# Design review: a minibinder against ribonuclease HII

The target is ribonuclease HII from the Terrabacteria group.

Target sequence: MTPSRPSDGRALPTRELESHHGHPTRLIAGIDEVGLAPLAGPVVACAIIMPPGEPIVGVRDSKALSRLQRERLDPIIRSAAIAYGIGAASAREVERLNPRAASHLAMSRALATLQRRYHLSVDFTLVDGSPARELDALIGPHETVIKGDASVYPIACASIVAKVLRDQLMARLDRRYPGYDWESNVGYPAPLHLAALIDLGVTPHHRRTYAPVAAVISAARNAASRS

Starting binder sequence: MSLNDIFWSLKIKPDNPDEYRKEVDKLFKEVLSRISKDSKSYKDWEKLYEDFKEGKLSEDKVVINFVIFIEEPEELKENQ

The two are predicted to dock like this:
């Protein structure tokens, strides 16, 4: 019996690109990041090598999954993985670099963590996103795949792991900085988050170079100087 | 050099896994030395360090705690 297509008609991520690069004889990792658009918190990335065989049932792009579905899949993916590693770039690193460079830094850190933790060298990586020449120096041999979390199985796995972990990070930060509704919005510019920026101000975890945050800082500076 | 920069610079060769744990242990001690012992953060980090020493703290949790707590400004900076 062949697997049915999802109700939205989109194809599920496949193992074709891994096989093309020599998996499982060669160690092929998938890499993705999460948290590029939010106004607060770190960018989180995962690098992961999945075992040969059938994809884990239910794995697809993390944005198409509910929170509960991602939370169910995450431990299954991590337990099944040959190897995985987590990397991150802080809100301050996003400010110092830029969002794209911070994403690449987080990915580089995820790959380095994987290789150190499991005492192995990855032969090739499949990376979510657009081509970038600086990735040669950061992660070595690779291929970028636009919307790779939707089409490439190990990238989809990495996306789910990174998303679950980052959501947990934002829930922890919400308890320390209540009032921004980060447990729900995970740092995105939702109405309650934007209102809290005005009412409560900026936290150390806000990305001060992002426009809504910069506007609040500028408004506060202007109000102070009129007194 | 921030503690976050130090953490990410740990590039222990694969044949020295115990050396990585020793370096992370040093970083936990450094964080605890920078936080007021009366603070809620100190108790949280102390519990985290105990979990690390007992092997109960996954590397994933080490990563997330260093990335968010090392950049916490007031409690860490006030103890320097």
């Amino acid at each position: 019996m062949t697997p049915s297509r999802p109700s939205d008609g989109r194809a599920l991520p496949t193992r074709e690109l891994e096989s093309h690069h020599g998996h499982p004889t060669r160690l092929i990792a998938g890499i993705d990041e999460v948290g590029l658009a939010p106004l607060a918190g770190p960018v989180v990335a995962c690098a992961i090598i999945m075992p040969p065989g059938e994809p884990i049932v239910g794995v697809r792009d993390s944005k198409a999954l509910s929170r509960l579905q991602r939370e169910r899949l995450d431990p299954i993916i991590r337990s099944a993985a040959i190897a995985y590693g987590i990397g991150a770039a802080s809100a301050r690193e996003v400010e110092r670099l830029n969002p794209r460079a911070a994403s690449h830094l987080a990915m580089s850190r995820a790959l380095a963590t994987l290789q150190r933790r499991y005492h192995l060298s990855v032969d090739f990586t499949l990376v979510d996103g657009s081509p970038a020449r600086e990735l040669d120096a950061l992660i070595g041999p690779h291929e970028t795949v636009i919307k790779g979390d939707a089409s490439v199985y190990p990238i989809a796995c990495a996306s789910i792991v990174a998303k679950v972990l980052r959501d947990q990070l934002m829930a922890r930060l919400d308890r320390r900085y209540p009032g921004y509704d980060w447990e729900s919005n995970v740092g995105y510019p939702a109405p309650l988050h934007l209102a809290a920026l005005i009412d409560l101000g900026v936290t150390p975890h806000h990305r001060r170079t992002y426009a809504p945050v910069a506007a609040v800082i500028s408004a506060a500076r202007n109000a102070a100087s009129r007194s | 050099m921030s503690l976050n920069d130090i953490f990410w610079s740990l590039k222990i060769k694969p044949d020295n896994p115990d050396e990585y744990r020793k370096e992370v242990d040093k970083l936990f001690k450094e964080v605890l030395s920078r936080i007021s012992k009366d603070s809620k953060s100190y108790k949280d980090w102390e519990k985290l360090y105990e979990d690390f020493k007992e092997g109960k703290l996954s590397e994933d949790k080490v990563v997330i705690n260093f990335v968010i707590f090392i950049e916490e400004p007031e409690e860490l900076k006030e103890n320097q």

Every structure and every change in binding described here comes from prediction, not measurement.

## 1. Candidate D15→A

Incorporating D15→A is not predicted to alter affinity. Binder D15 sits in a loop and only grazes target H119, and alanine makes no lasting contact at all. The carboxylate appears to contribute little, and the starting design remains the best design so far.

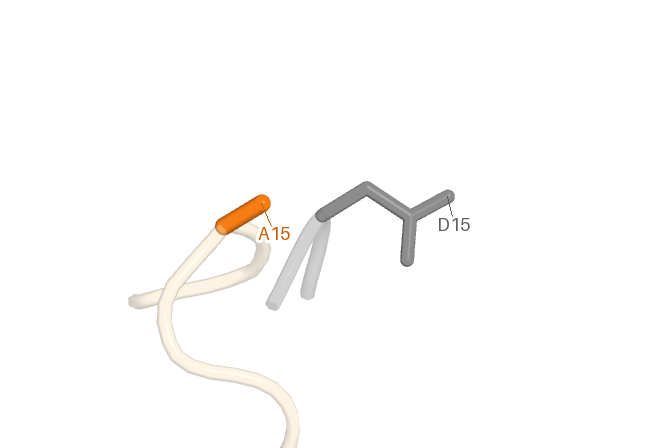
D15→A, with the old binder overlaid on the new pose, the old side chain gray and the new one orange; target residues, blue in close-ups, are too distant to appear. In every panel, a dashed line is a polar contact in that particular model; only those that persist from model to model count as bonds in the text.

## 2. Candidate S41→N

The S41→N variant is predicted to bind no differently from the best design so far. In binder helix 3, S41 hydrogen-bonds to target R176, whereas the larger asparagine only brushes it. That bond seems dispensable, but with nothing gained, serine stays.

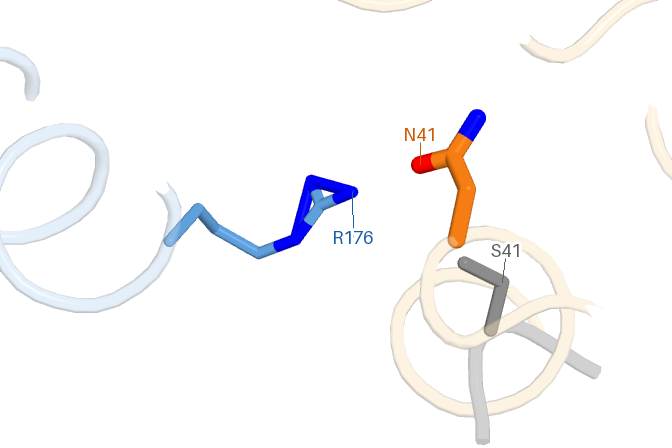
Binder S41→N beside target R176.

## 3. Candidate Y20→D

The Y20→D mutant is expected to bind the target less avidly than the best design so far. Y20, in binder helix 2, has no persistent target contact in the starting model, and the mutant cannot be placed reliably, so contacts do not explain the loss. Exchanging an aromatic ring for a short, charged side chain may unsettle the binder's own fold. Tyrosine is retained.

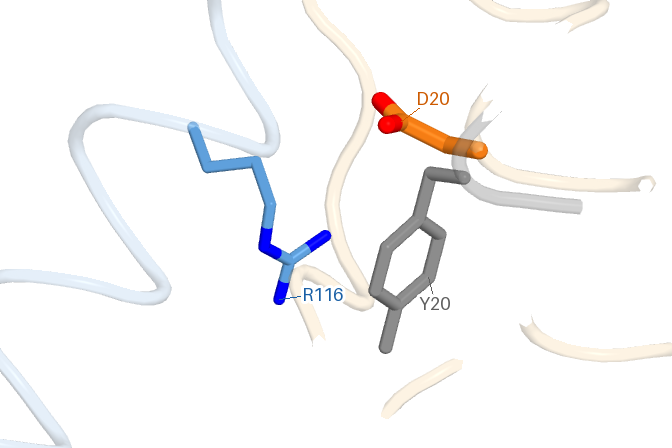
Binder Y20→D overlaid on the earlier pose, with target R116.

## 4. Candidate I64→R

I64→R is predicted to leave the binder's hold on the target far looser than that of the best design so far. From binder helix 4, I64 rests against target L165 and L169; with arginine, no dependable binding arrangement emerges. These leucines offer nothing to compensate a buried charge, which probably makes arginine a poor match. The mutation is dropped.

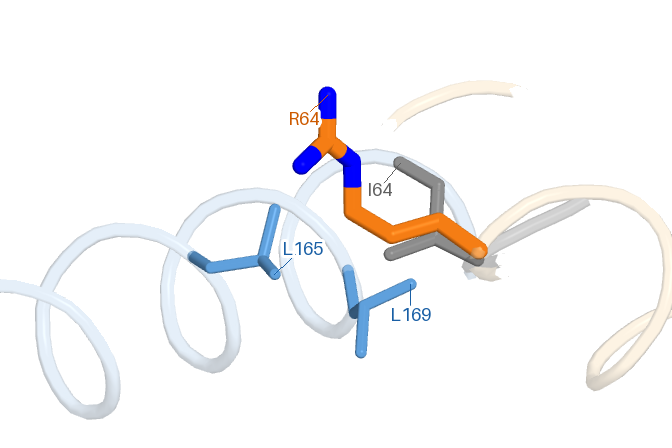
Binder I64→R overlaid on the earlier pose, with target L165 and L169.

## 5. Candidate I64→M/I68→E/F69→G

With I64→M/I68→E/F69→G in the binder, the prediction is much poorer binding than for the best design so far. All three sit in helix 4, where I64 contacts target L165 and L169, I68 meets target L169, R172 and L173, and F69 lies against target R172.

The mutant's placement is uncertain. Glutamate brings charge to a largely nonpolar patch, glycine can destabilize a helix, and methionine changes the packing shape. Any of these could contribute, and none is kept.

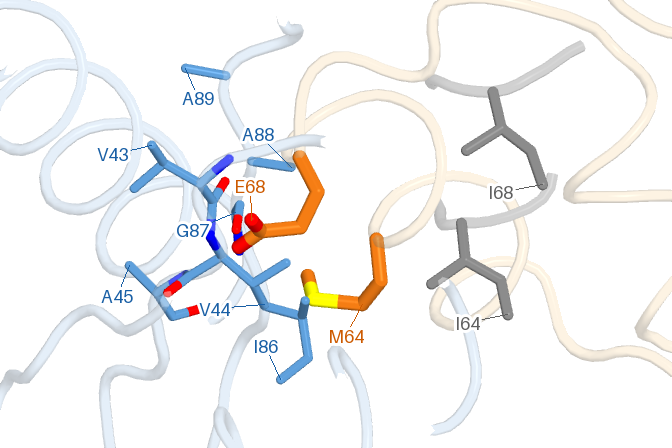
Binder I68→E and I64→M overlaid on the earlier pose, with target residues including V44, I86 and A88.

## 6. Candidate I12→P/P17→I/E71→R

The I12→P/P17→I/E71→R form is modelled to grip the target less tightly than the best design so far. Beforehand, binder I12 in helix 1 skims target R116, and binder P17 in helix 2 has no stable target partner. Binder E71 in helix 4 hydrogen-bonds to target S90 and lies against S90 and R92.

The mutant yields no trustworthy complex. Proline may disrupt helix 1, or the new arginine may repel target R92, but the effects cannot be separated. The set is discarded.

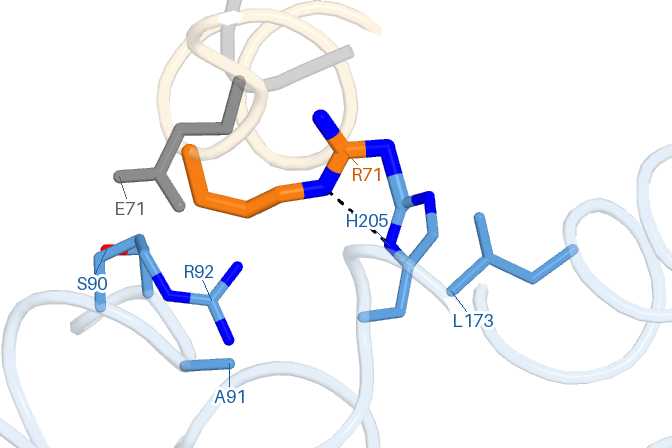
Binder E71→R with target S90, A91, R92, L173 and H205.

## 7. Candidate K11→Q

Incorporating K11→Q is predicted to boost affinity over the best design so far. K11, in binder helix 1, makes no sustained target contact. Glutamine hydrogen-bonds to target R116, and the backbone of binder L10 now does too. A neutral amide plausibly approaches this arginine more easily than a positive lysine can.

The gain comes although binder P14 loses its packing against target H119, and binder E59 and E72 lose their respective salt bridges to target R117 and R176. K11→Q is carried forward.

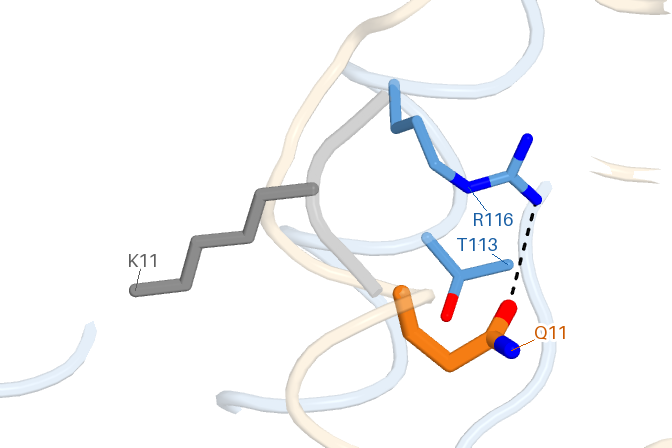
Binder K11→Q with target T113 and R116, the old binder overlaid on the new pose.

## 8. Candidate Y20→K/D60→S/E75→Q

The Y20→K/D60→S/E75→Q variant is computed to be a far weaker binder than the best design so far. In that design, binder Y20 now leans on target R116, and E75 in binder helix 5 pairs with target R176. D60, in binder helix 4, hydrogen-bonds to target Y84, contacts I86 and L165, and forms a salt bridge with R117.

The variant's contacts cannot be assigned with confidence. Removing two acids and adding a lysine probably suits this arginine-rich surface badly, though no single mutation can be blamed. All three are rejected.

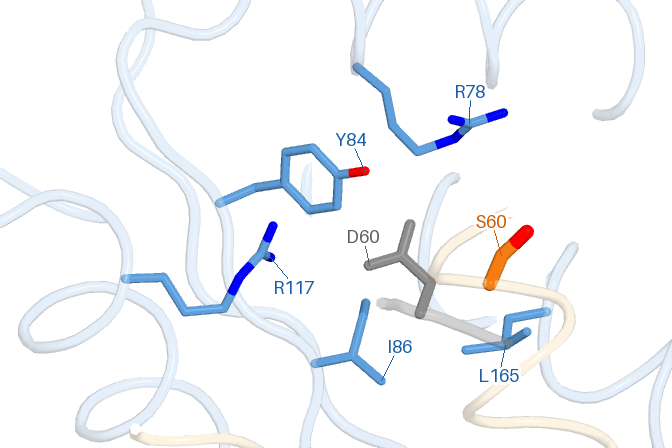
Binder D60→S with target R78, Y84, I86, R117 and L165.

## 9. Candidate N4→L

The N4→L mutant is expected to bind about as well as the best design so far. N4, in binder helix 1, hydrogen-bonds to target E93; leucine cannot, and only grazes target S90. Meanwhile, the salt bridges from binder E59 to target R117 and from binder E72 to target R176 return. These changes may cancel, or each may matter little. Asparagine stays.

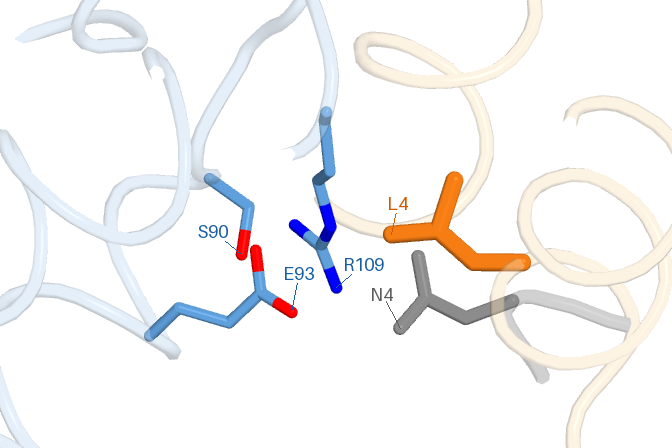
Binder N4→L with target S90, E93 and R109.

## 10. Candidate E71→D

E71→D leaves the binder's predicted hold tighter than that of the best design so far. At the end of binder helix 4, E71 hydrogen-bonds to target S90 but sits near the like charge of target E93. Aspartate gives up that bond, instead hydrogen-bonding to the backbone of target A91 and R92, forming a salt bridge with R92, and nestling against S90, A91 and H205.

The shorter side chain seems to position the same charge better. Binder I68 loses contact with target L173, while binder E59 and E72 regain the salt bridges that brought no net benefit in candidate 9. E71→D is carried forward alongside K11→Q.

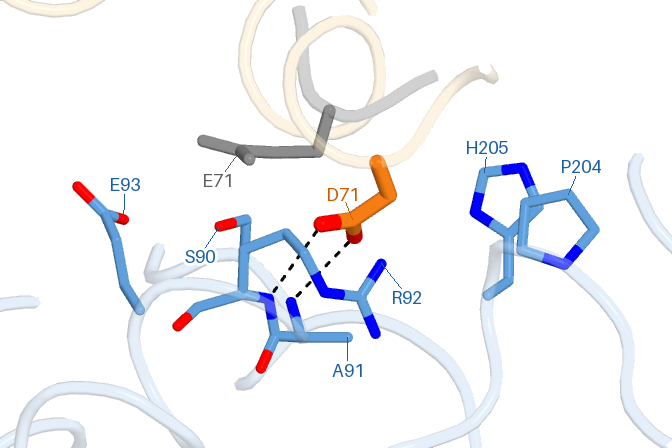
Binder E71→D with target S90, A91, R92, E93, P204 and H205.

## 11. Candidate N4→Y/Y20→L/I70→R

With N4→Y/Y20→L/I70→R in the binder, much poorer binding is expected than for the best design so far. Tyrosine at binder position 4 keeps the hydrogen bond to target E93, packs against it and adds a bond to target R109. Leucine at binder position 20 loses the contact with target R116. In binder helix 4, I70 had rested on target S90, whereas arginine lies near the positive target R96.

Elsewhere, binder V63 and V67 lose contact with target I86 and A89, respectively, while binder L48 and I68 pick up target R172 and L173. Repulsion and lost packing may outweigh the additions, but no mutation is tested alone. None is kept.

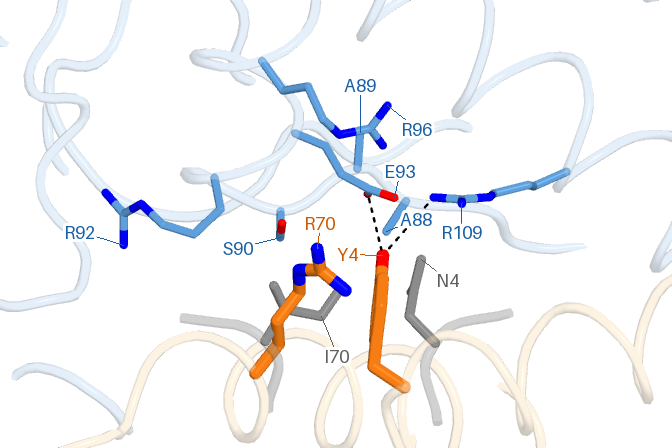
Binder N4→Y and I70→R with target residues including S90, E93, R96 and R109.

## 12. Candidate Y20→W

The Y20→W form is predicted to grip the target about as tightly as the best design so far. Like tyrosine, tryptophan lies against target R116, suggesting that either ring serves. Binder Q11 gains hydrogen bonds to target T113 and, through the backbone, R116. Binder D44 loses its salt bridge with target R176, and binder I68 trades target P42 for L173. With no net advantage, tyrosine remains.

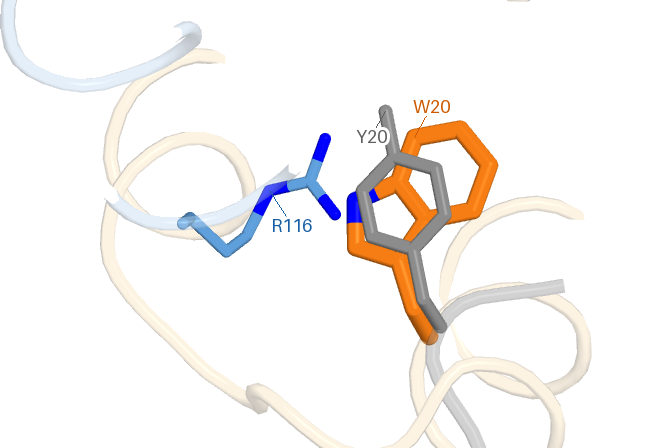
Binder Y20→W beside target R116.

## 13. Candidate E59→A/V67→E/I68→V

Incorporating E59→A/V67→E/I68→V is predicted to reduce affinity sharply. In helix 4 of the best design so far, E59 forms salt bridges with target R116 and R117. Binder V67 fits against target P42, A88, A89 and S90, and binder I68 against target P42, L169 and H205.

The mutant has no convincing bound position. Alanine removes a complementary charge, glutamate puts one into a snug, mostly nonpolar site, and valine shortens a packing side chain. Their shares of the loss are unknown, and the set is dropped.

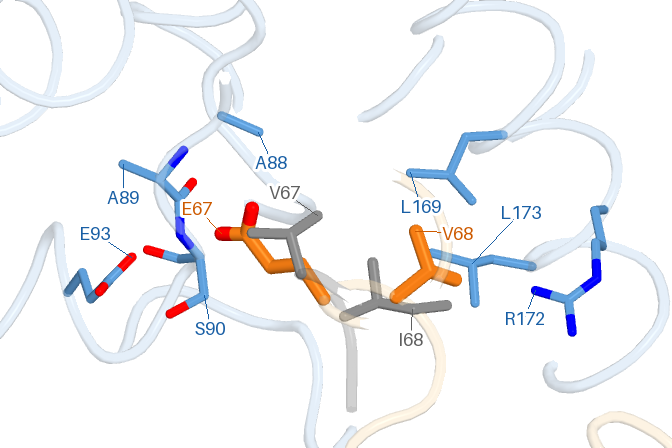
Binder I68→V and V67→E overlaid on the earlier pose, with target residues including A88, A89, S90 and L169.

## 14. Candidate I12→A/P14→A/K40→E

The I12→A/P14→A/K40→E variant is computed to be a stronger binder than the best design so far. Both before and after mutation, binder position 12 only skims target A112 and R116, and loop position 14 skims R116. In binder helix 3, K40 has no lasting target contact, while glutamate lightly touches target R176.

Binder Q11 exchanges its earlier hydrogen bond to target R116 for a backbone one and gains a bond to target T113. Similar gains accompany no improvement in candidate 12, so contacts do not readily explain this result. Better charge complementarity or a more accommodating loop may help. All three mutations are carried forward together.

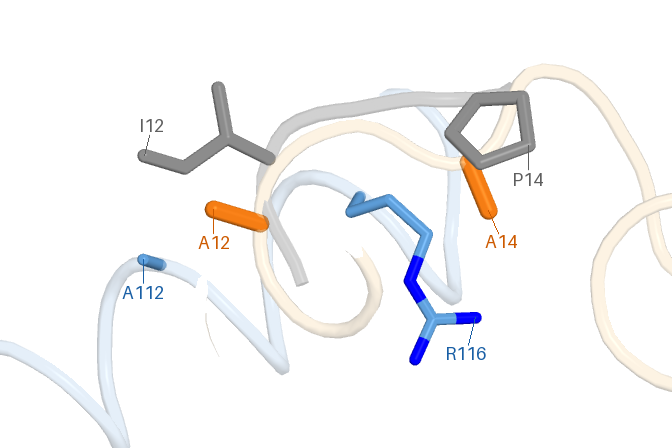
Binder I12→A and P14→A with target A112 and R116.

## 15. Candidate W8→F

The W8→F mutant is expected to bind less avidly than the best design so far. W8, in binder helix 1, covers target G87, A88 and R109, while phenylalanine reaches only R109. Binder D5 also ends up near the like-charged target E93, although binder I68 regains target L173. The broad indole probably fills space over the target's small glycine and alanine that a single ring leaves open. Tryptophan stays.

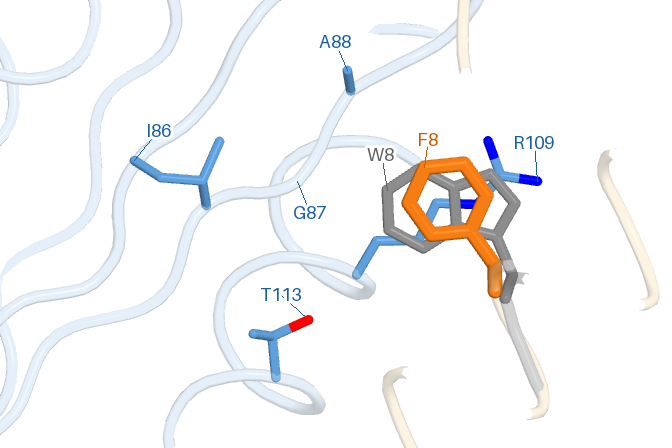
Binder W8→F with target I86, G87, A88, R109 and T113.

## The best design and what the target wants

Candidate 14 is the best overall. It carries K11→Q/I12→A/P14→A/K40→E/E71→D, has a confidently modelled interface, and is predicted to bind far better than the starting design.

Final binder sequence: MSLNDIFWSLQAKADNPDEYRKEVDKLFKEVLSRISKDSESYKDWEKLYEDFKEGKLSEDKVVINFVIFIDEPEELKENQ

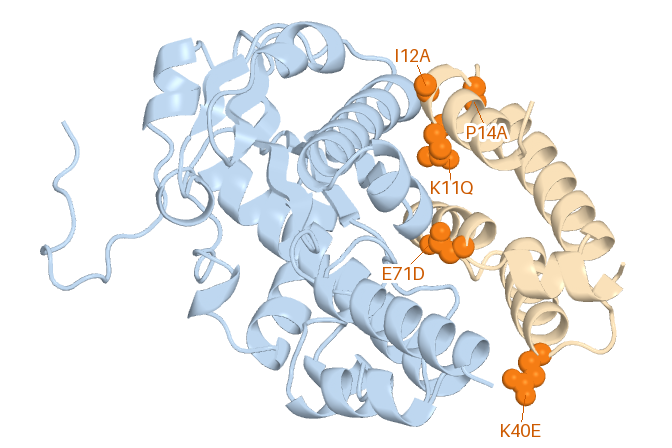
The final complex, with the target pale blue, the binder pale orange and side chains that differ from the start as orange spheres.

The predictions favor a nonpolar face on binder helix 4, with I64 against target V44, L165 and L169, V67 against target P42 and A88 through S90, and I68 against target P42, L169 and H205. Binder V63 and I70 extend that face. In the other helices, they favor tryptophan at position 8, neutral glutamine at 11, and an aromatic ring at 20 beside target R116.

Around this core, the models favor acids facing the target's arginines: binder E59 and D60 toward R117, D44 and E72 toward R176, and the short D71 toward R92 and its neighboring backbone. Of these, only position 71 is tested by a single mutation.

The predictions argue against arginine at binder position 64, aspartate at 20 and a smaller ring at 8. Less directly, the combined mutations warn against charges at 67, 68 or 70, removing the acids at 59 and 60, and introducing glycine or proline into the contacting helices.